Substitutions in a minibinder against an Oceanospirillaceae PAS domain-containing protein

The target was a PAS domain-containing protein from Oceanospirillaceae.

Target sequence: MTQFEDFEALIGNANVGIHCVDKNGYIIYANAQELETLGYQRDEYIGHHVSEFEVEEGSLQQLMFLLNSMSTLENYPYKVKGKNGIKHIVFHSSIYQKEGEFVHTRCFGNEVDPAIFEVYQRLLAQ

Starting binder sequence: MTSIAREIREFARRHPERYPGDPEEYAELYVEGLKEGIREAIASGKLSPETTFNLRAILEALDREA

Co-folded model of the target and the binder:
């Protein structure tokens, strides 16, 4: 069946979560690792608005404000509502624009131990 | 056509109120943006070695399918 990995299996099974969010806040794409980390089936996550997965009130608005202000966020700690509980994610996110129009964000993230997450939160607060 | 492009095309086709026009053009646009984002993230020098390795592998796979 799989004597060698194909491109689709490589992208889907990479140990990094990937998702893309359109200009209106809807998730248009997420890779298999993202879904597995959060515990969702595709239809429970893709097509939904990112606000549905906010844990701390105001955290999404702060994220969007910073991202729009700086165009790129690096090593950003963000709690995400997973199917079976809160997930502590550290990610890189940036805005893609084409011909001056906002197209989507792209986020690359990994779940981290809560203790490591707290370190990133302290660094961000500085 | 990559599986990522196919997924985005199918999603855009099912939601014309959000993505008016040609679903294939949306798929191409979003994949282009994803590849650029991967290159930028790697170039930042701020990612862990593991994340950098994984994103580099993904970018290579996307470029091979192009």
């Amino acid at each position: 069946m799989t004597q060698f990995e194909d491109f689709e299996a490589l992208i889907g099974n990479a140990n990094v979560g990937i998702h893309c969010v359109d200009k209106n806040g809807y998730i248009i794409y997420a890779n298999a690792q993202e879904l597995e980390t959060l515990g969702y089936q595709r239809d429970e996550y893709i097509g939904h608005h990112v606000s549905e997965f906010e844990v701390e009130e105001g955290s999404l608005q702060q994220l969007m404000f910073l991202l729009n202000s700086m165009s790129t966020l690096e090593n950003y700690p963000y709690k995400v509502k997973g199917k079976n509980g809160i997930k502590h994610i550290v990610f890189h996110s940036s805005i893609y624009q084409k011909e001056g129009e906002f197209v989507h964000t792209r986020c690359f993230g990994n779940e981290v131990d809560p203790a490591i997450f707290e370190v990133y939160q302290r660094l961000l607060a500085q | 056509m990559t599986s990522i492009a196919r997924e985005i095309r199918e999603f855009a086709r099912r939601h014309p109120e959000r993505y008016p026009g040609d679903p294939e053009e949306y798929a191409e646009l979003y994949v282009e943006g994803l590849k650029e984002g991967i290159r930028e993230a790697i170039a930042s020098g701020k990612l862990s070695p593991e994340t950098t390795f994984n994103l580099r592998a993904i970018l290579e796979a996307l470029d091979r399918e192009a």

All structures and binding outcomes described here were computed, not measured.

The first variant was G33D, in the binder's second helix, where glycine made a backbone hydrogen bond to target R106. It was strongly disfavored by the calculation, and no reliable binding pose emerged. The helix probably lies too close to the target here to admit an aspartate side chain.

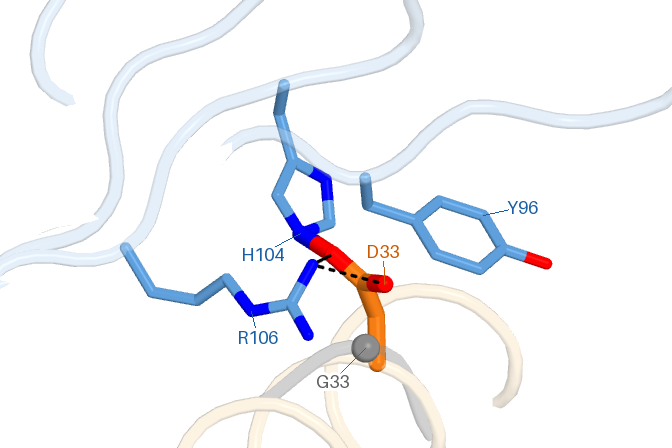
G33D with target Y96, H104 and R106, showing the old residue in gray, the new one in orange and the target's residues in blue. Throughout, dashed lines are the polar contacts of just the one model drawn; the discussion ignores those that don't recur across predictions.

E40D shortened a second-helix glutamate that formed a salt bridge with target R106. The ranking was essentially unchanged. Aspartate only grazed R106, suggesting that this bridge contributed little.

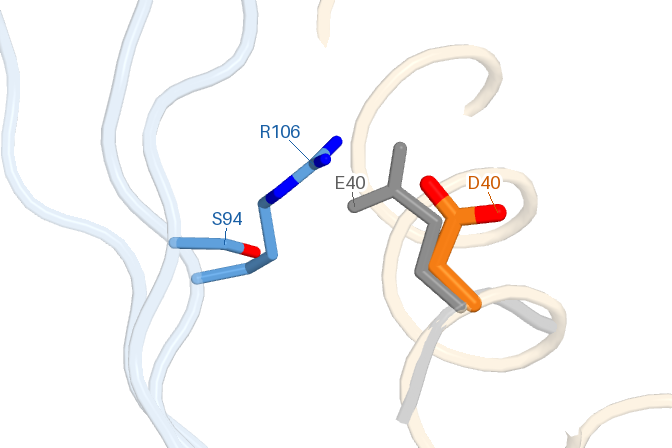
E40D beside target S94 and R106.

One turn earlier, binder E36 rested against target Y96 and also paired with R106. With E36M, binding was predicted to weaken sharply. Methionine kept the Y96 contact but not the salt bridge, and the first helix lost contacts with target E8 and I11. A nonpolar side chain may be poorly suited beside the charged arginine.

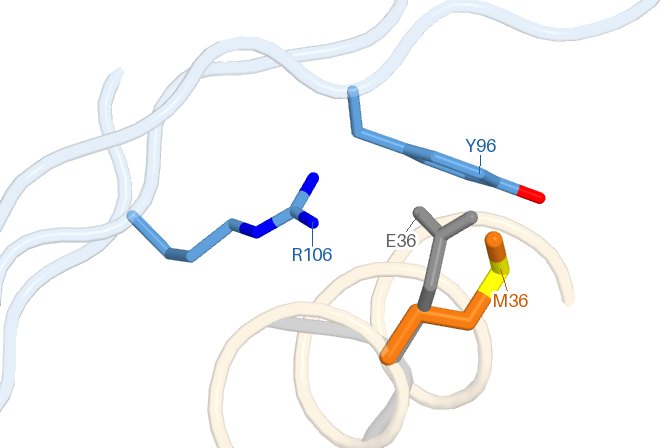
E36M with target Y96 and R106.

E36Q replaced the same glutamate with its neutral amide, and ranked about level with the starting design. Glutamine stayed against target Y96 and hydrogen-bonded to R106, so a negative charge appeared unnecessary.

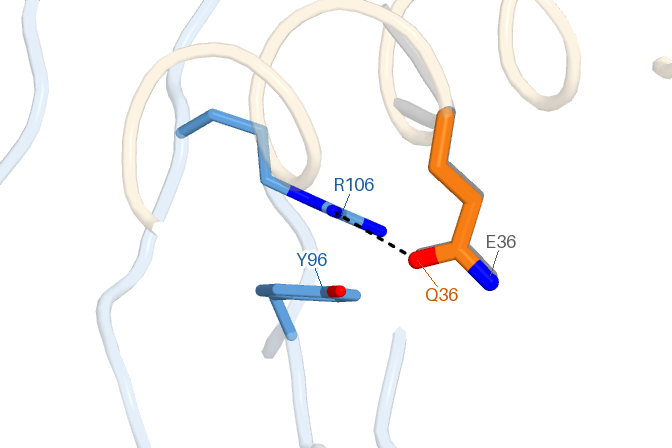
E36Q with target Y96 and R106.

In the third helix, L55A trimmed a leucine that lay against target V16 and F108. This variant was predicted to bind far more weakly. Alanine held no consistent target contact, and the binder shifted, rearranging the contacts of its first helix. The leucine probably provided a hydrophobic anchor.

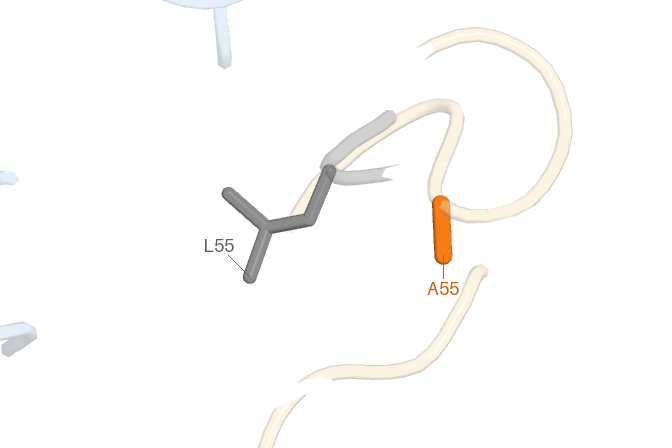
L55A, with the old binder overlaid on the new pose.

E36K reversed the charge of the glutamate that touched target Y96 and R106. The calculation showed no clear preference. Lysine retained only the Y96 contact, and binder Y30 lost a backbone hydrogen bond to target H104. Since the R106 interaction was dispensable, its loss could not alone explain the methionine result. The tolerated residues had in common a long side chain with a polar tip.

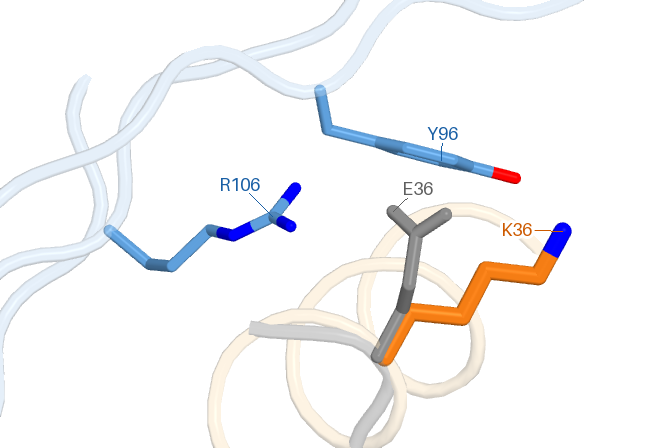
E36K with target Y96 and R106.

L34F enlarged a second-helix leucine in contact with target F108. It ranked lower. The ring reached target I18 and C20 as well as F108, but binder I8, F11 and R18 lost contacts with target Y29, I46 and G47, respectively. The added bulk may have gained local contact at the expense of fit elsewhere.

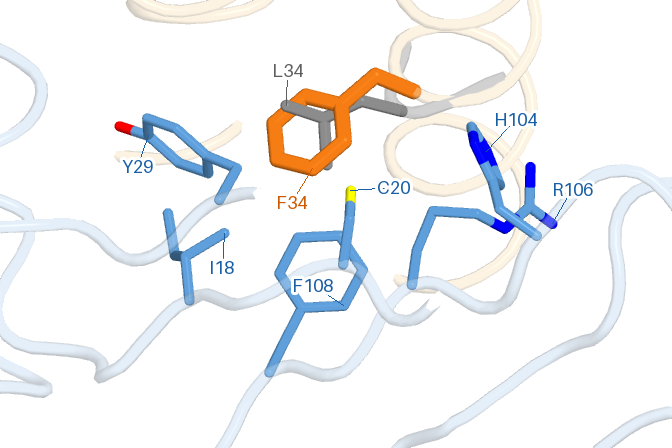
L34F among target I18, C20, Y29, H104, R106 and F108.

Binder I38, a turn further along, also leaned on target F108. The substitution I38E was predicted to weaken binding greatly. Glutamate still touched F108, but contacts with target E8, I11 and Y96 were lost elsewhere. Placing a carboxylate against a hydrophobic surface was the likely cost.

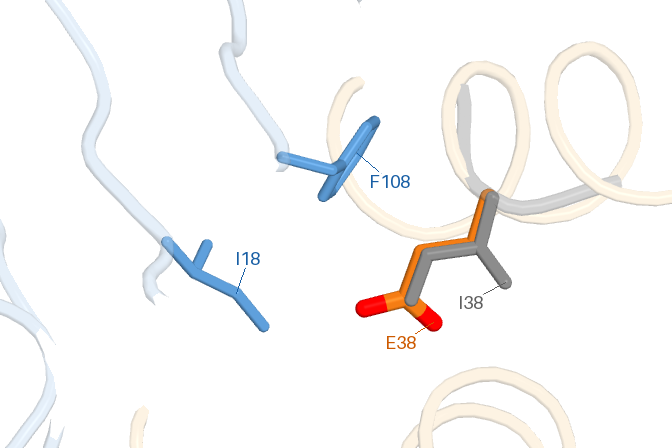
I38E with target I18 and F108.

A61M lengthened a third-helix alanine that met target F7 and I11. Predicted binding stayed about the same. Methionine found no stable contact, and a few interactions changed elsewhere, so the extra length seemed to offer nothing.

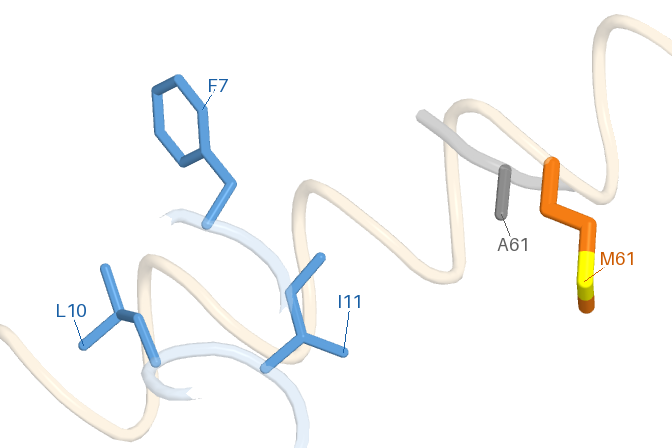
A61M near target F7, L10 and I11.

I38M put methionine in place of the isoleucine against target F108. The calculation favored it, and it became the best design so far, the parent of the next variants. The F108 contact remained. Binder L34 gained a contact with target C20, E40 a hydrogen bond to target S94, and N54 a contact with target A14, while I58 lost target I18. Unlike glutamate, methionine kept the site nonpolar, and its flexibility may have let neighboring residues settle better.

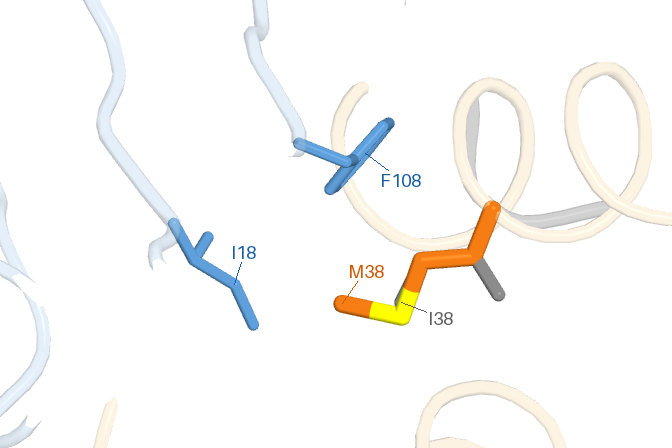
I38M with target I18 and F108.

In the loop after the first helix, binder Y19 hydrogen-bonded to target D22 and lay against D22 and I28. Removing its hydroxyl with Y19F left the ranking much as it was. Phenylalanine kept only I28, and binder L34 lost target F108. The hydrogen bond was apparently expendable.

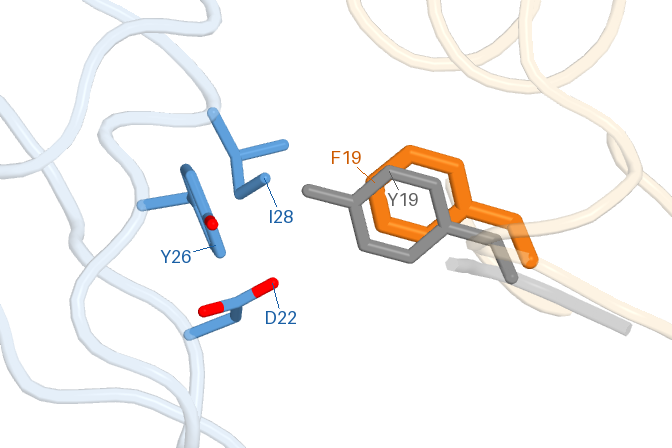
Y19F near target D22, Y26 and I28.

E50S replaced a third-helix glutamate that hydrogen-bonded to target N15. It was neither favored nor disfavored. Serine made no lasting contact, which suggested that this polar interaction also mattered little.

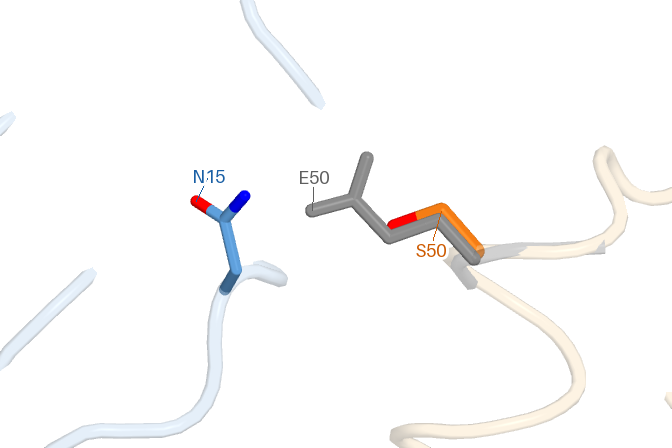
E50S beside target N15.

L55Y introduced an aromatic ring where leucine touched target V16 and F108. The variant ranked far below the best design so far. Tyrosine kept both contacts, but the first helix lost contacts with target E8 and I11, and binder K46 lost its backbone hydrogen bond to target N75. With both alanine and tyrosine disfavored, the site seemed to need a nonpolar side chain near leucine's size.

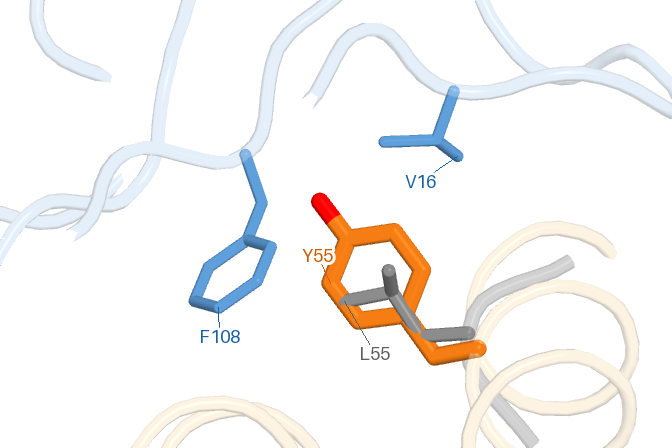
L55Y with target V16 and F108.

F11L reduced a first-helix phenylalanine that covered target I28, I46 and G47. No real change in binding was predicted. Leucine gave up G47, and binder Y30 lost a hydrogen bond to the backbone of target V103. Contact with the two isoleucines persisted and was probably sufficient.

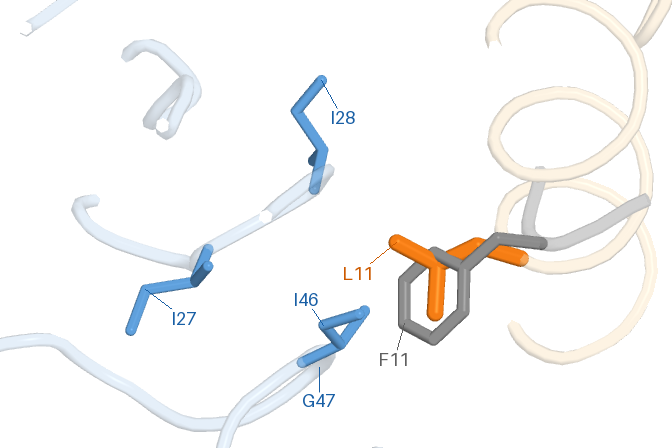
F11L near target I27, I28, I46 and G47.

Binder E32, in the second helix, lay against target Y96, hydrogen-bonded to it and formed a salt bridge with target K98. E32D ranked about equal to the best design so far. The shorter acid scarcely reached either partner, implying that neither was essential at this position.

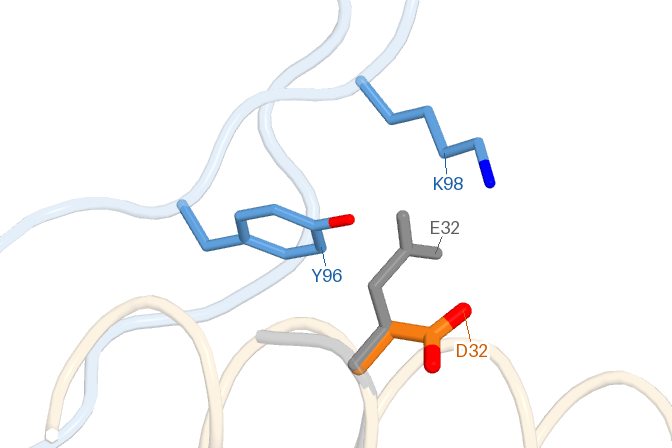
E32D with target Y96 and K98.

R18E reversed the charge of a loop arginine that rested on target Y26 and hydrogen-bonded to the backbone of target G47. Binding was predicted to weaken. Glutamate exchanged both interactions for a hydrogen bond to target N24, and binder Y19 lost target I28. Arginine's reach and hydrogen-bond donors probably helped hold the loop in place.

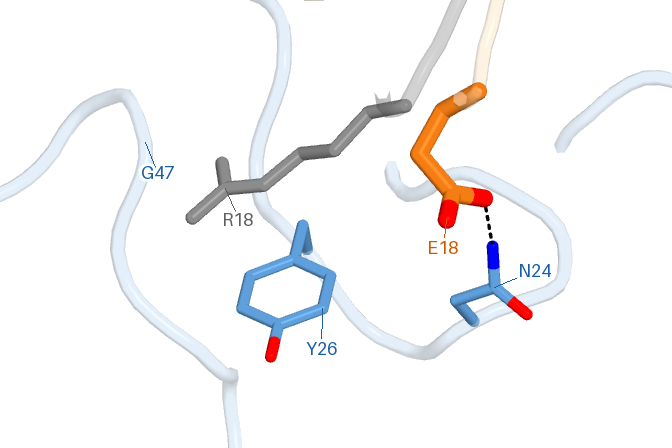
R18E near target N24, Y26 and G47.

L62I swapped a third-helix leucine that touched target I11 for its isomer. This variant was predicted to bind more tightly and was kept. Isoleucine preserved the I11 contact, while binder N54 gained contacts with target N15 and V16, and I58 regained target I18. The different branching may have seated the helix more snugly.

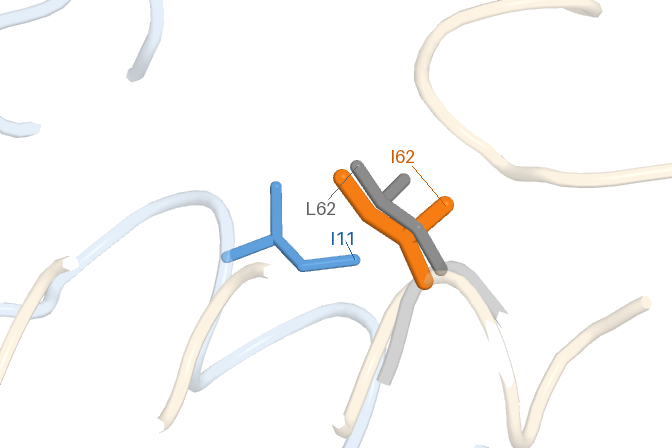
L62I beside target I11.

The best design overall carried I38M+L62I. It ranked far higher than the starting design, and its interface was predicted with confidence.

Final binder sequence: MTSIAREIREFARRHPERYPGDPEEYAELYVEGLKEGMREAIASGKLSPETTFNLRAILEAIDREA

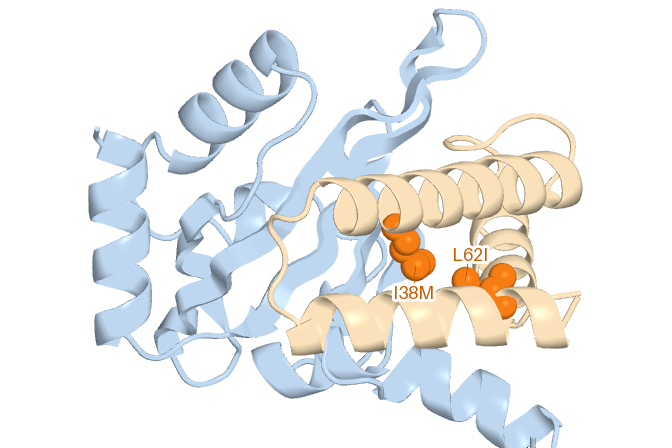
The final complex, with the target in pale blue, the binder in pale orange and the substituted side chains as orange spheres.

Against this target, the predictions favored well-fitted nonpolar side chains over added bulk. On the hydrophobic surface around target V16, C20 and F108, they preferred leucine at binder positions 34 and 55 and methionine at 38. Against target I11, they preferred isoleucine at 62. Binder position 11 accepted phenylalanine or leucine against target I28 and I46. Glycine was favored at 33, next to target R106, and arginine at 18, against target Y26 and G47. Position 36 accepted long polar side chains regardless of charge, while the polar contacts of binder positions 19, 32, 40 and 50 could each be given up with little predicted cost. The calculations argued against acids at 18, 33 and 38, methionine at 36, aromatic rings at 34 and 55, and shrinking 55 to alanine.